# Side-chain replacements in a minibinder against spheroidene monooxygenase

The target was spheroidene monooxygenase from Alphaproteobacteria.

Target sequence: MAQGMHDWIVFHRVRFATPINGTGAPLPGPAGATCWRFYPASPLGPDGMRTNVSAEWGGFGLYPSREAAEEVFAAPERHLPFLAEAEEAYHLLLVPYAHRGQVNWRGSVLDGETLAVAPEDPKGPLVVFTSAGYDNPGPEDVPRIKTFLREVDNVVSYYGTLPGNLRRAVYSGPGVDGHDGMTVSLWRSDAAMLAAAYKDGHHRDQMEYQRDPGHFDRSSFTRARVLSSLGSWDGADPVAELAS

Starting binder sequence: MTKAEKIIEKIVLEVSKKRYPDKKMKINDPGSKNYIKDVRIKKNEPYKDLWYVTVEYKIGDKTEYQNLWIRKNEKGIWIVFDKAGEKIDQFDYN

All structures and binding effects described here were predicted by computation, and none was measured in an experiment.

## 1. Trp69Phe

Upon Trp69Phe, the complex was predicted to form far less readily. In the starting design, Trp69 on the binder's third strand lay against the target's Pro137, Gly138 and Pro139. With phenylalanine, the binder could not be placed reliably, suggesting that the smaller ring could not stand in for the broad indole. The starting design remained the parent.

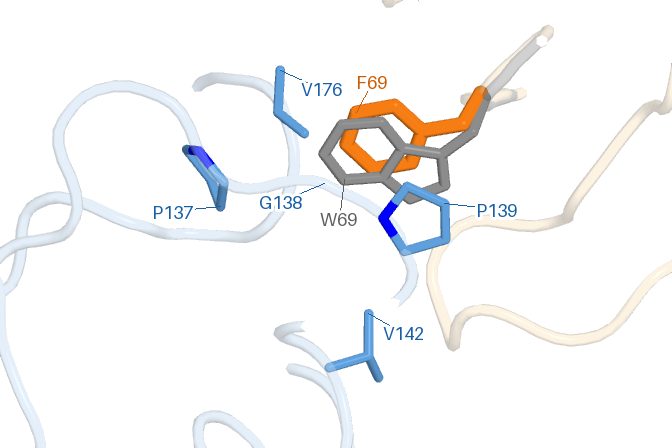
Trp69Phe laid onto the parent's pose, with the old side chain gray, the new one orange, and target residues including Pro137, Gly138 and Pro139 blue. These views use one predicted model apiece and draw its polar contacts as dashes; a bond that most other predictions lack is treated as absent in the text.

## 2. Asn67Gln

Under Asn67Gln, predicted affinity went up. Asn67, also on the third strand, had only grazed the target's Thr23, whereas glutamine rested against both Thr23 and Val176. Its extra methylene probably gave the same amide group the reach it had lacked. This variant became the parent.

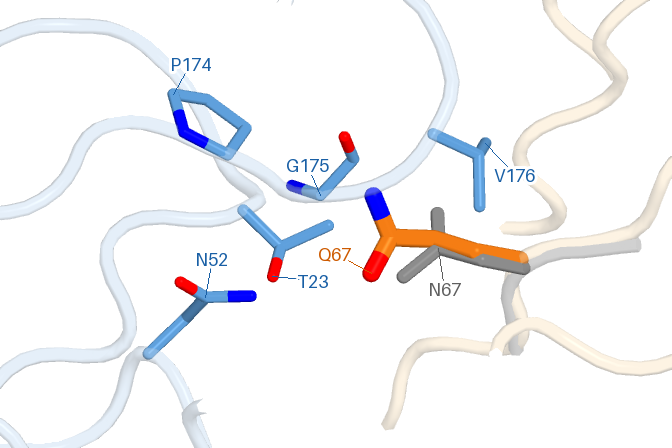
Asn67Gln beside the target's Thr23, Gly175 and Val176.

## 3. Phe81Tyr

The Phe81Tyr variant was built from the new parent and was the stronger binder in the prediction. Both rings, on the binder's fourth strand, sat against the target's Pro139. The added hydroxyl had no evident partner, so the contacts did not explain the gain. The replacement was carried forward.

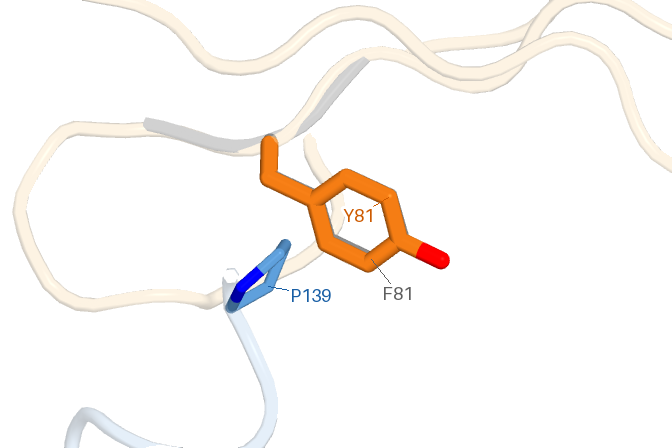
Phe81Tyr next to the target's Pro139.

## 4. Lys83Glu

With Lys83Glu, affinity was expected to decrease. Lys83, in a binder loop, had leaned on the target's Met49 and hydrogen-bonded to the backbone of Arg50. Glutamate, which cannot donate such a bond, only brushed Met49 and Val176. A new hydrogen bond from binder Lys42 to target Asn136 apparently fell short of compensating, and lysine stayed.

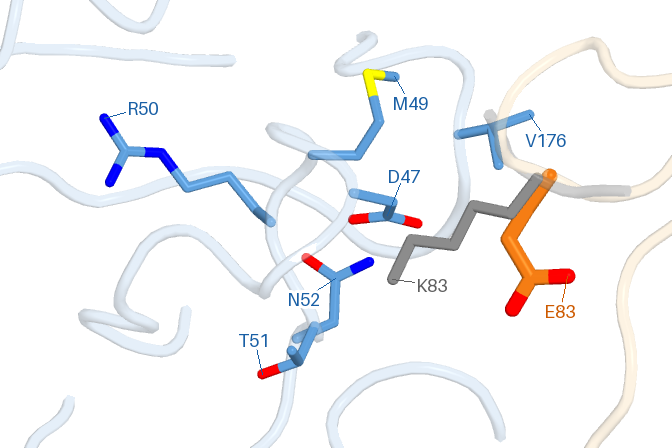
Lys83Glu among the target's Asp47, Met49, Arg50 and Val176.

## 5. Tyr52Ala

Upon Tyr52Ala, the modelled complex formed far more readily. Despite its size, alanine on the second strand kept tyrosine's contacts with the target's Val176 and Asp177.

The gains lay elsewhere. Binder Arg40 formed a salt bridge with target Asp177, binder Asn44 hydrogen-bonded to the backbone of target Asn136, and binder Gln67 renewed its contact with target Val176. The bulky ring may have kept these residues from settling against the surface. This variant became the parent.

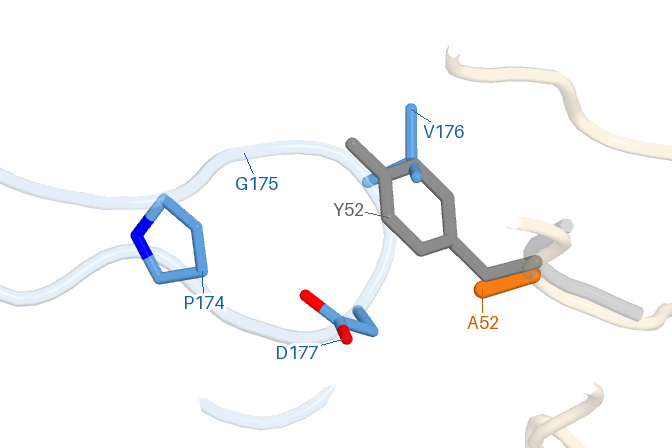
Tyr52Ala facing the target's Pro174, Gly175, Val176 and Asp177.

## 6. Lys83Arg

Under Lys83Arg, computed affinity held about steady. Arginine preserved the hydrogen bond to the target's Arg50 backbone, lay against Met49 and added a salt bridge with Asp47. The additions brought no clear benefit, but the contrast with glutamate suggested that a positively charged donor suited this position. The parent kept Lys83.

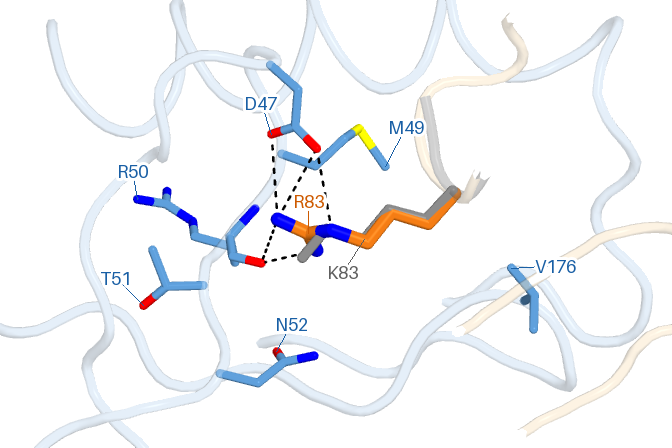
Lys83Arg near the target's Asp47, Met49 and Arg50.

## 7. Tyr47Phe

Built from the same parent, the Tyr47Phe variant was predicted to be the weaker binder. Phenylalanine in this binder loop still touched the target's Gly138, but the hydrogen bond to Asp141 was gone. Because the side chains differ only by a hydroxyl, that bond was the likely source of tyrosine's advantage. Tyr47 was retained.

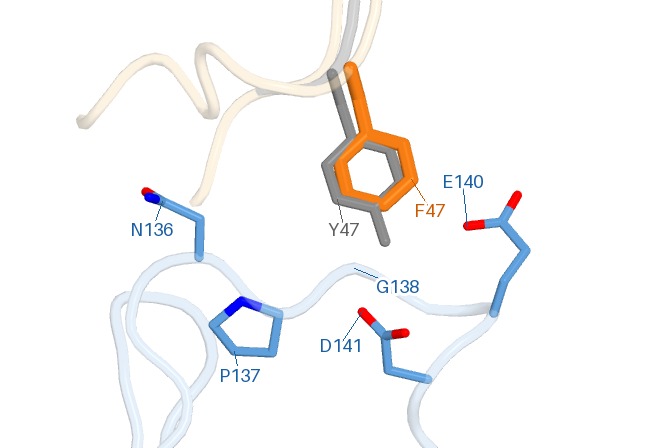
Tyr47Phe alongside the target's Gly138, Glu140 and Asp141.

## 8. Trp69Gln

With Trp69Gln, affinity was expected to fall sharply. In this parent, Trp69 nestled against the target's Pro137, Gly138, Pro139, Val142 and Val176, with hydrogen bonding to the backbones of Pro137 and Val176. The variant yielded no dependable binding arrangement and was set aside. Glutamine can donate hydrogen bonds too, but presumably offered too little nonpolar surface.

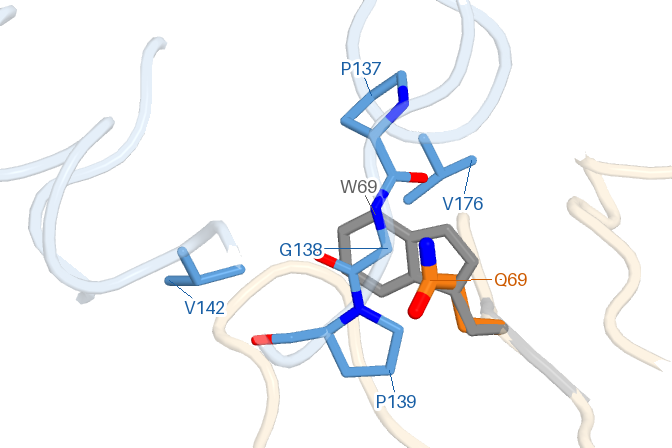
Trp69Gln laid onto the parent's pose, with the target's Pro137, Pro139, Val142 and Val176.

## 9. Arg71Pro

Upon Arg71Pro, the complex was predicted to form much less readily. Arg71, on the third strand, had made a salt bridge with the target's Glu140, while proline found no lasting contact. The binder also shifted: its Asn44 lost the bond to the target's Asn136 backbone, and its Tyr47 parted from Gly138 and Asp141.

Proline lacks the backbone NH used in strand pairing, so it may have distorted the strand as well as removing the charge. The parent was unchanged.

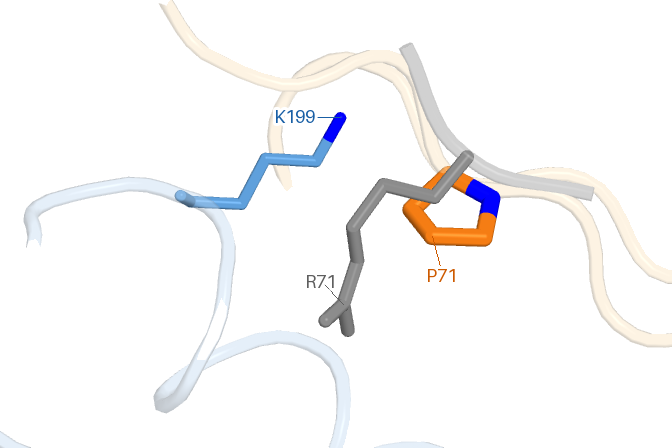
Arg71Pro with the parent laid onto the variant's pose, near the target's Lys199.

## 10. Trp69Arg

Under Trp69Arg, predicted affinity went down steeply. No trustworthy complex emerged to replace the one in which tryptophan covered the target's Pro137 to Pro139. Arginine is large and has a flat end group, but its charge was probably a poor match for a patch of prolines and valines. Trp69 stayed.

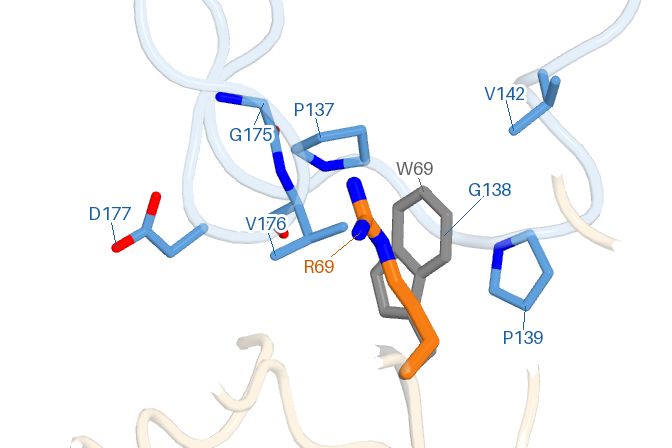
Trp69Arg laid onto the parent's pose, with the target's Pro137, Pro139, Val176 and Asp177.

## 11. Glu45Lys

The Glu45Lys variant was modelled as neither clearly stronger nor weaker than the parent. Either residue in this binder loop made only glancing contact with the target's Asn136, which may be why even a charge reversal mattered so little. The replacement was not carried forward.

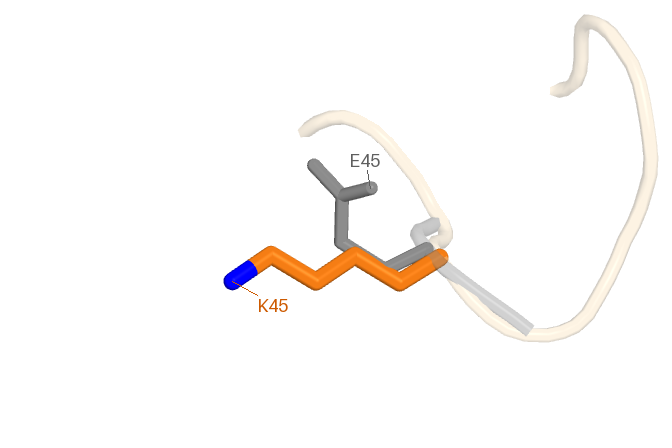
Glu45Lys, with no target residue close enough to be drawn.

## 12. Tyr65Leu

With Tyr65Leu, affinity was expected to decrease greatly. Leucine on the third strand met the same target residues as tyrosine, namely Asn21, Thr23 and Gly24, so the contacts alone did not account for the loss. A flat ring may have fitted this target loop better than a branched side chain. The parent kept Tyr65.

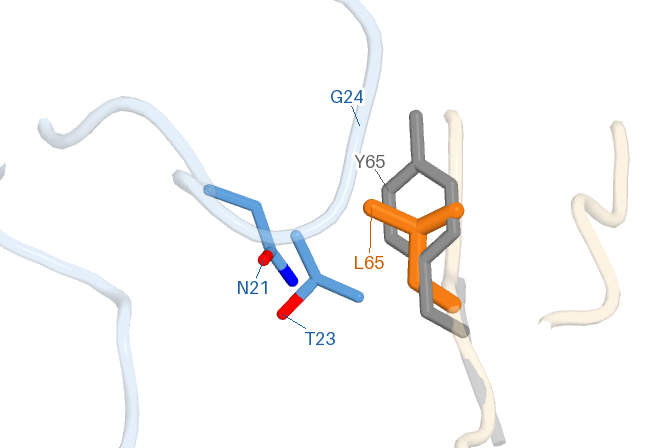
Tyr65Leu beside the target's Asn21, Thr23 and Gly24.

## 13. Trp69His

Upon Trp69His, the computed complex formed far less readily. The binder's position became uncertain, and the variant was dropped. Histidine offers an aromatic ring and an NH group, as tryptophan does, but it is smaller and more polar. The target surface from Pro137 to Val142, together with Val176, seemed to need the whole indole.

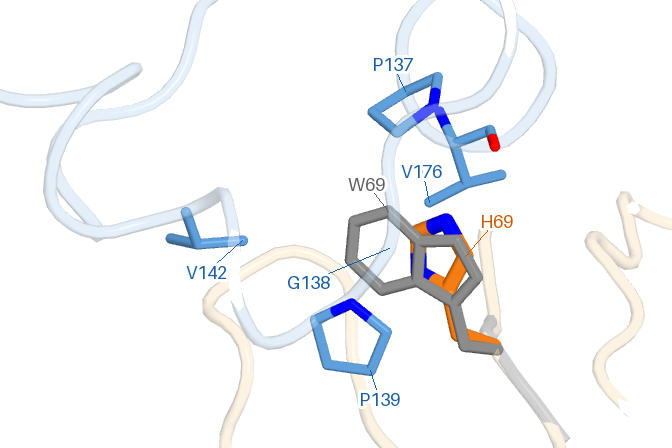
Trp69His laid onto the parent's pose, with the target's Pro137, Pro139, Val142 and Val176.

## 14. Arg71Glu

Under Arg71Glu, modelled affinity dropped a long way. The replacement put a negative charge where arginine had paired with the target's Glu140, and no convincing bound structure resulted. Repulsion was a plausible cause. Since glutamate fits a strand more easily than proline does, this strengthened the case that the charge itself mattered. Arg71 was retained.

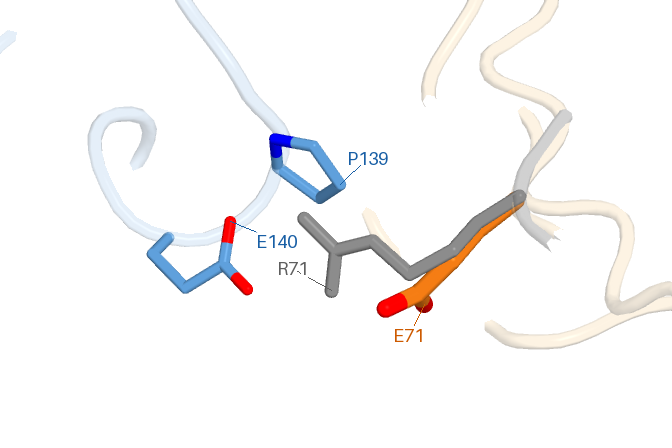
Arg71Glu laid onto the parent's pose, with the target's Pro139 and Glu140.

## 15. Ala84Asn

The Ala84Asn variant was predicted to be a much weaker binder than its parent. Ala84, in a binder loop, had tucked against the target's Asp47, but asparagine held no stable contact. Binder Lys83 also lost its bond to the target's Arg50 backbone, and binder Tyr47 came away from target Gly138. There may have been too little room for a larger, polar side chain, and alanine stayed.

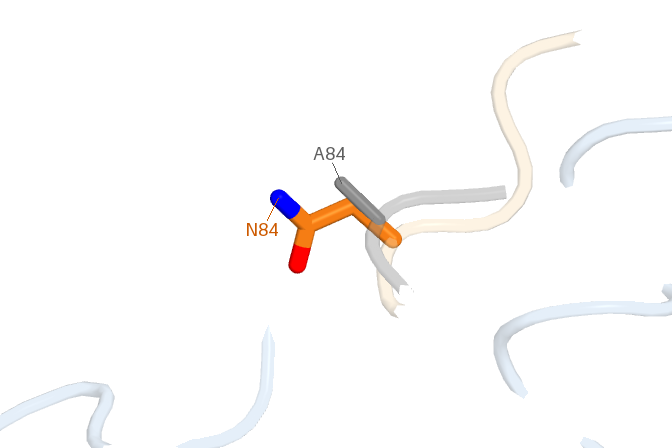
Ala84Asn with the parent laid onto the variant's pose and no target residue near enough to be drawn.

## 16. Pro46Lys

With Pro46Lys, affinity was expected to increase. Proline in this binder loop had rested on the target's Asn136. Lysine instead formed a salt bridge with Asp141, although it also came near the like charge of the target's Arg144.

Its neighbours gained as well. Binder Glu45 settled against target Asn136 and hydrogen-bonded to it through its own backbone, while binder Tyr47 reached target Glu140. Both the new charge and a loop freed from proline's constraint may have helped. The replacement was kept.

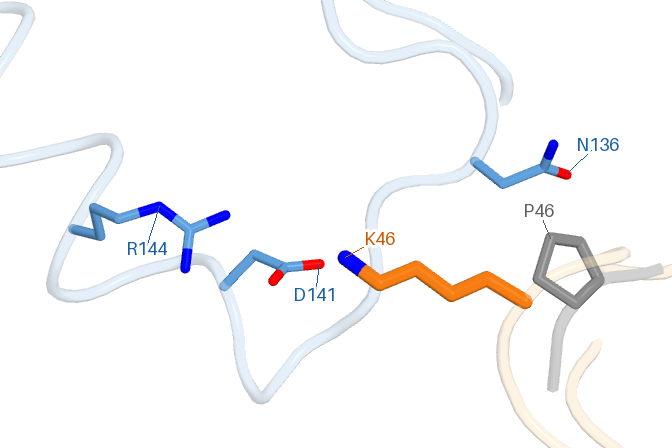
Pro46Lys with the target's Asn136, Asp141 and Arg144.

## What this target wants from a binder

The best design was Pro46Lys + Tyr52Ala + Asn67Gln + Phe81Tyr. It was predicted to bind far better than the starting design, and its interface was modelled with confidence.

Final binder sequence: MTKAEKIIEKIVLEVSKKRYPDKKMKINDPGSKNYIKDVRIKKNEKYKDLWAVTVEYKIGDKTEYQQLWIRKNEKGIWIVYDKAGEKIDQFDYN

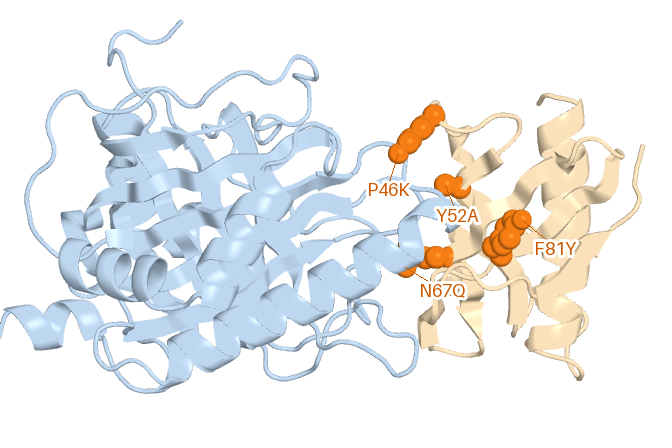
The whole final complex, with the target pale blue, the binder pale orange and the side chains that differ from the start as orange spheres.

The predictions favored aromatic side chains on the binder's third and fourth strands. Position 69 needed tryptophan against the target's Pro137 to Pro139, Val142 and Val176, and every alternative tried fared far worse. Tyrosine was preferred at 65, against the target loop around Thr23, and at 81, beside Pro139. Near the target's Val176, size appeared decisive: binder position 67 did better with the longer glutamine and position 52 with the much smaller alanine. Alanine also suited position 84, against the target's Asp47.

Around this packing, the predictions favored positive charges and hydrogen-bond donors. Binder Arg71 paired with target Glu140, binder Lys46 and Tyr47 engaged target Asp141, and either lysine or arginine at 83 served the target's Arg50 backbone. Binder Arg40 also paired with target Asp177, though it was never varied.

The changes to avoid, by these predictions, were acidic residues at binder positions 71 and 83, proline at 71, extra bulk at 52 or 84, and loss of the Trp69 indole, the Tyr65 ring or the Tyr47 hydroxyl.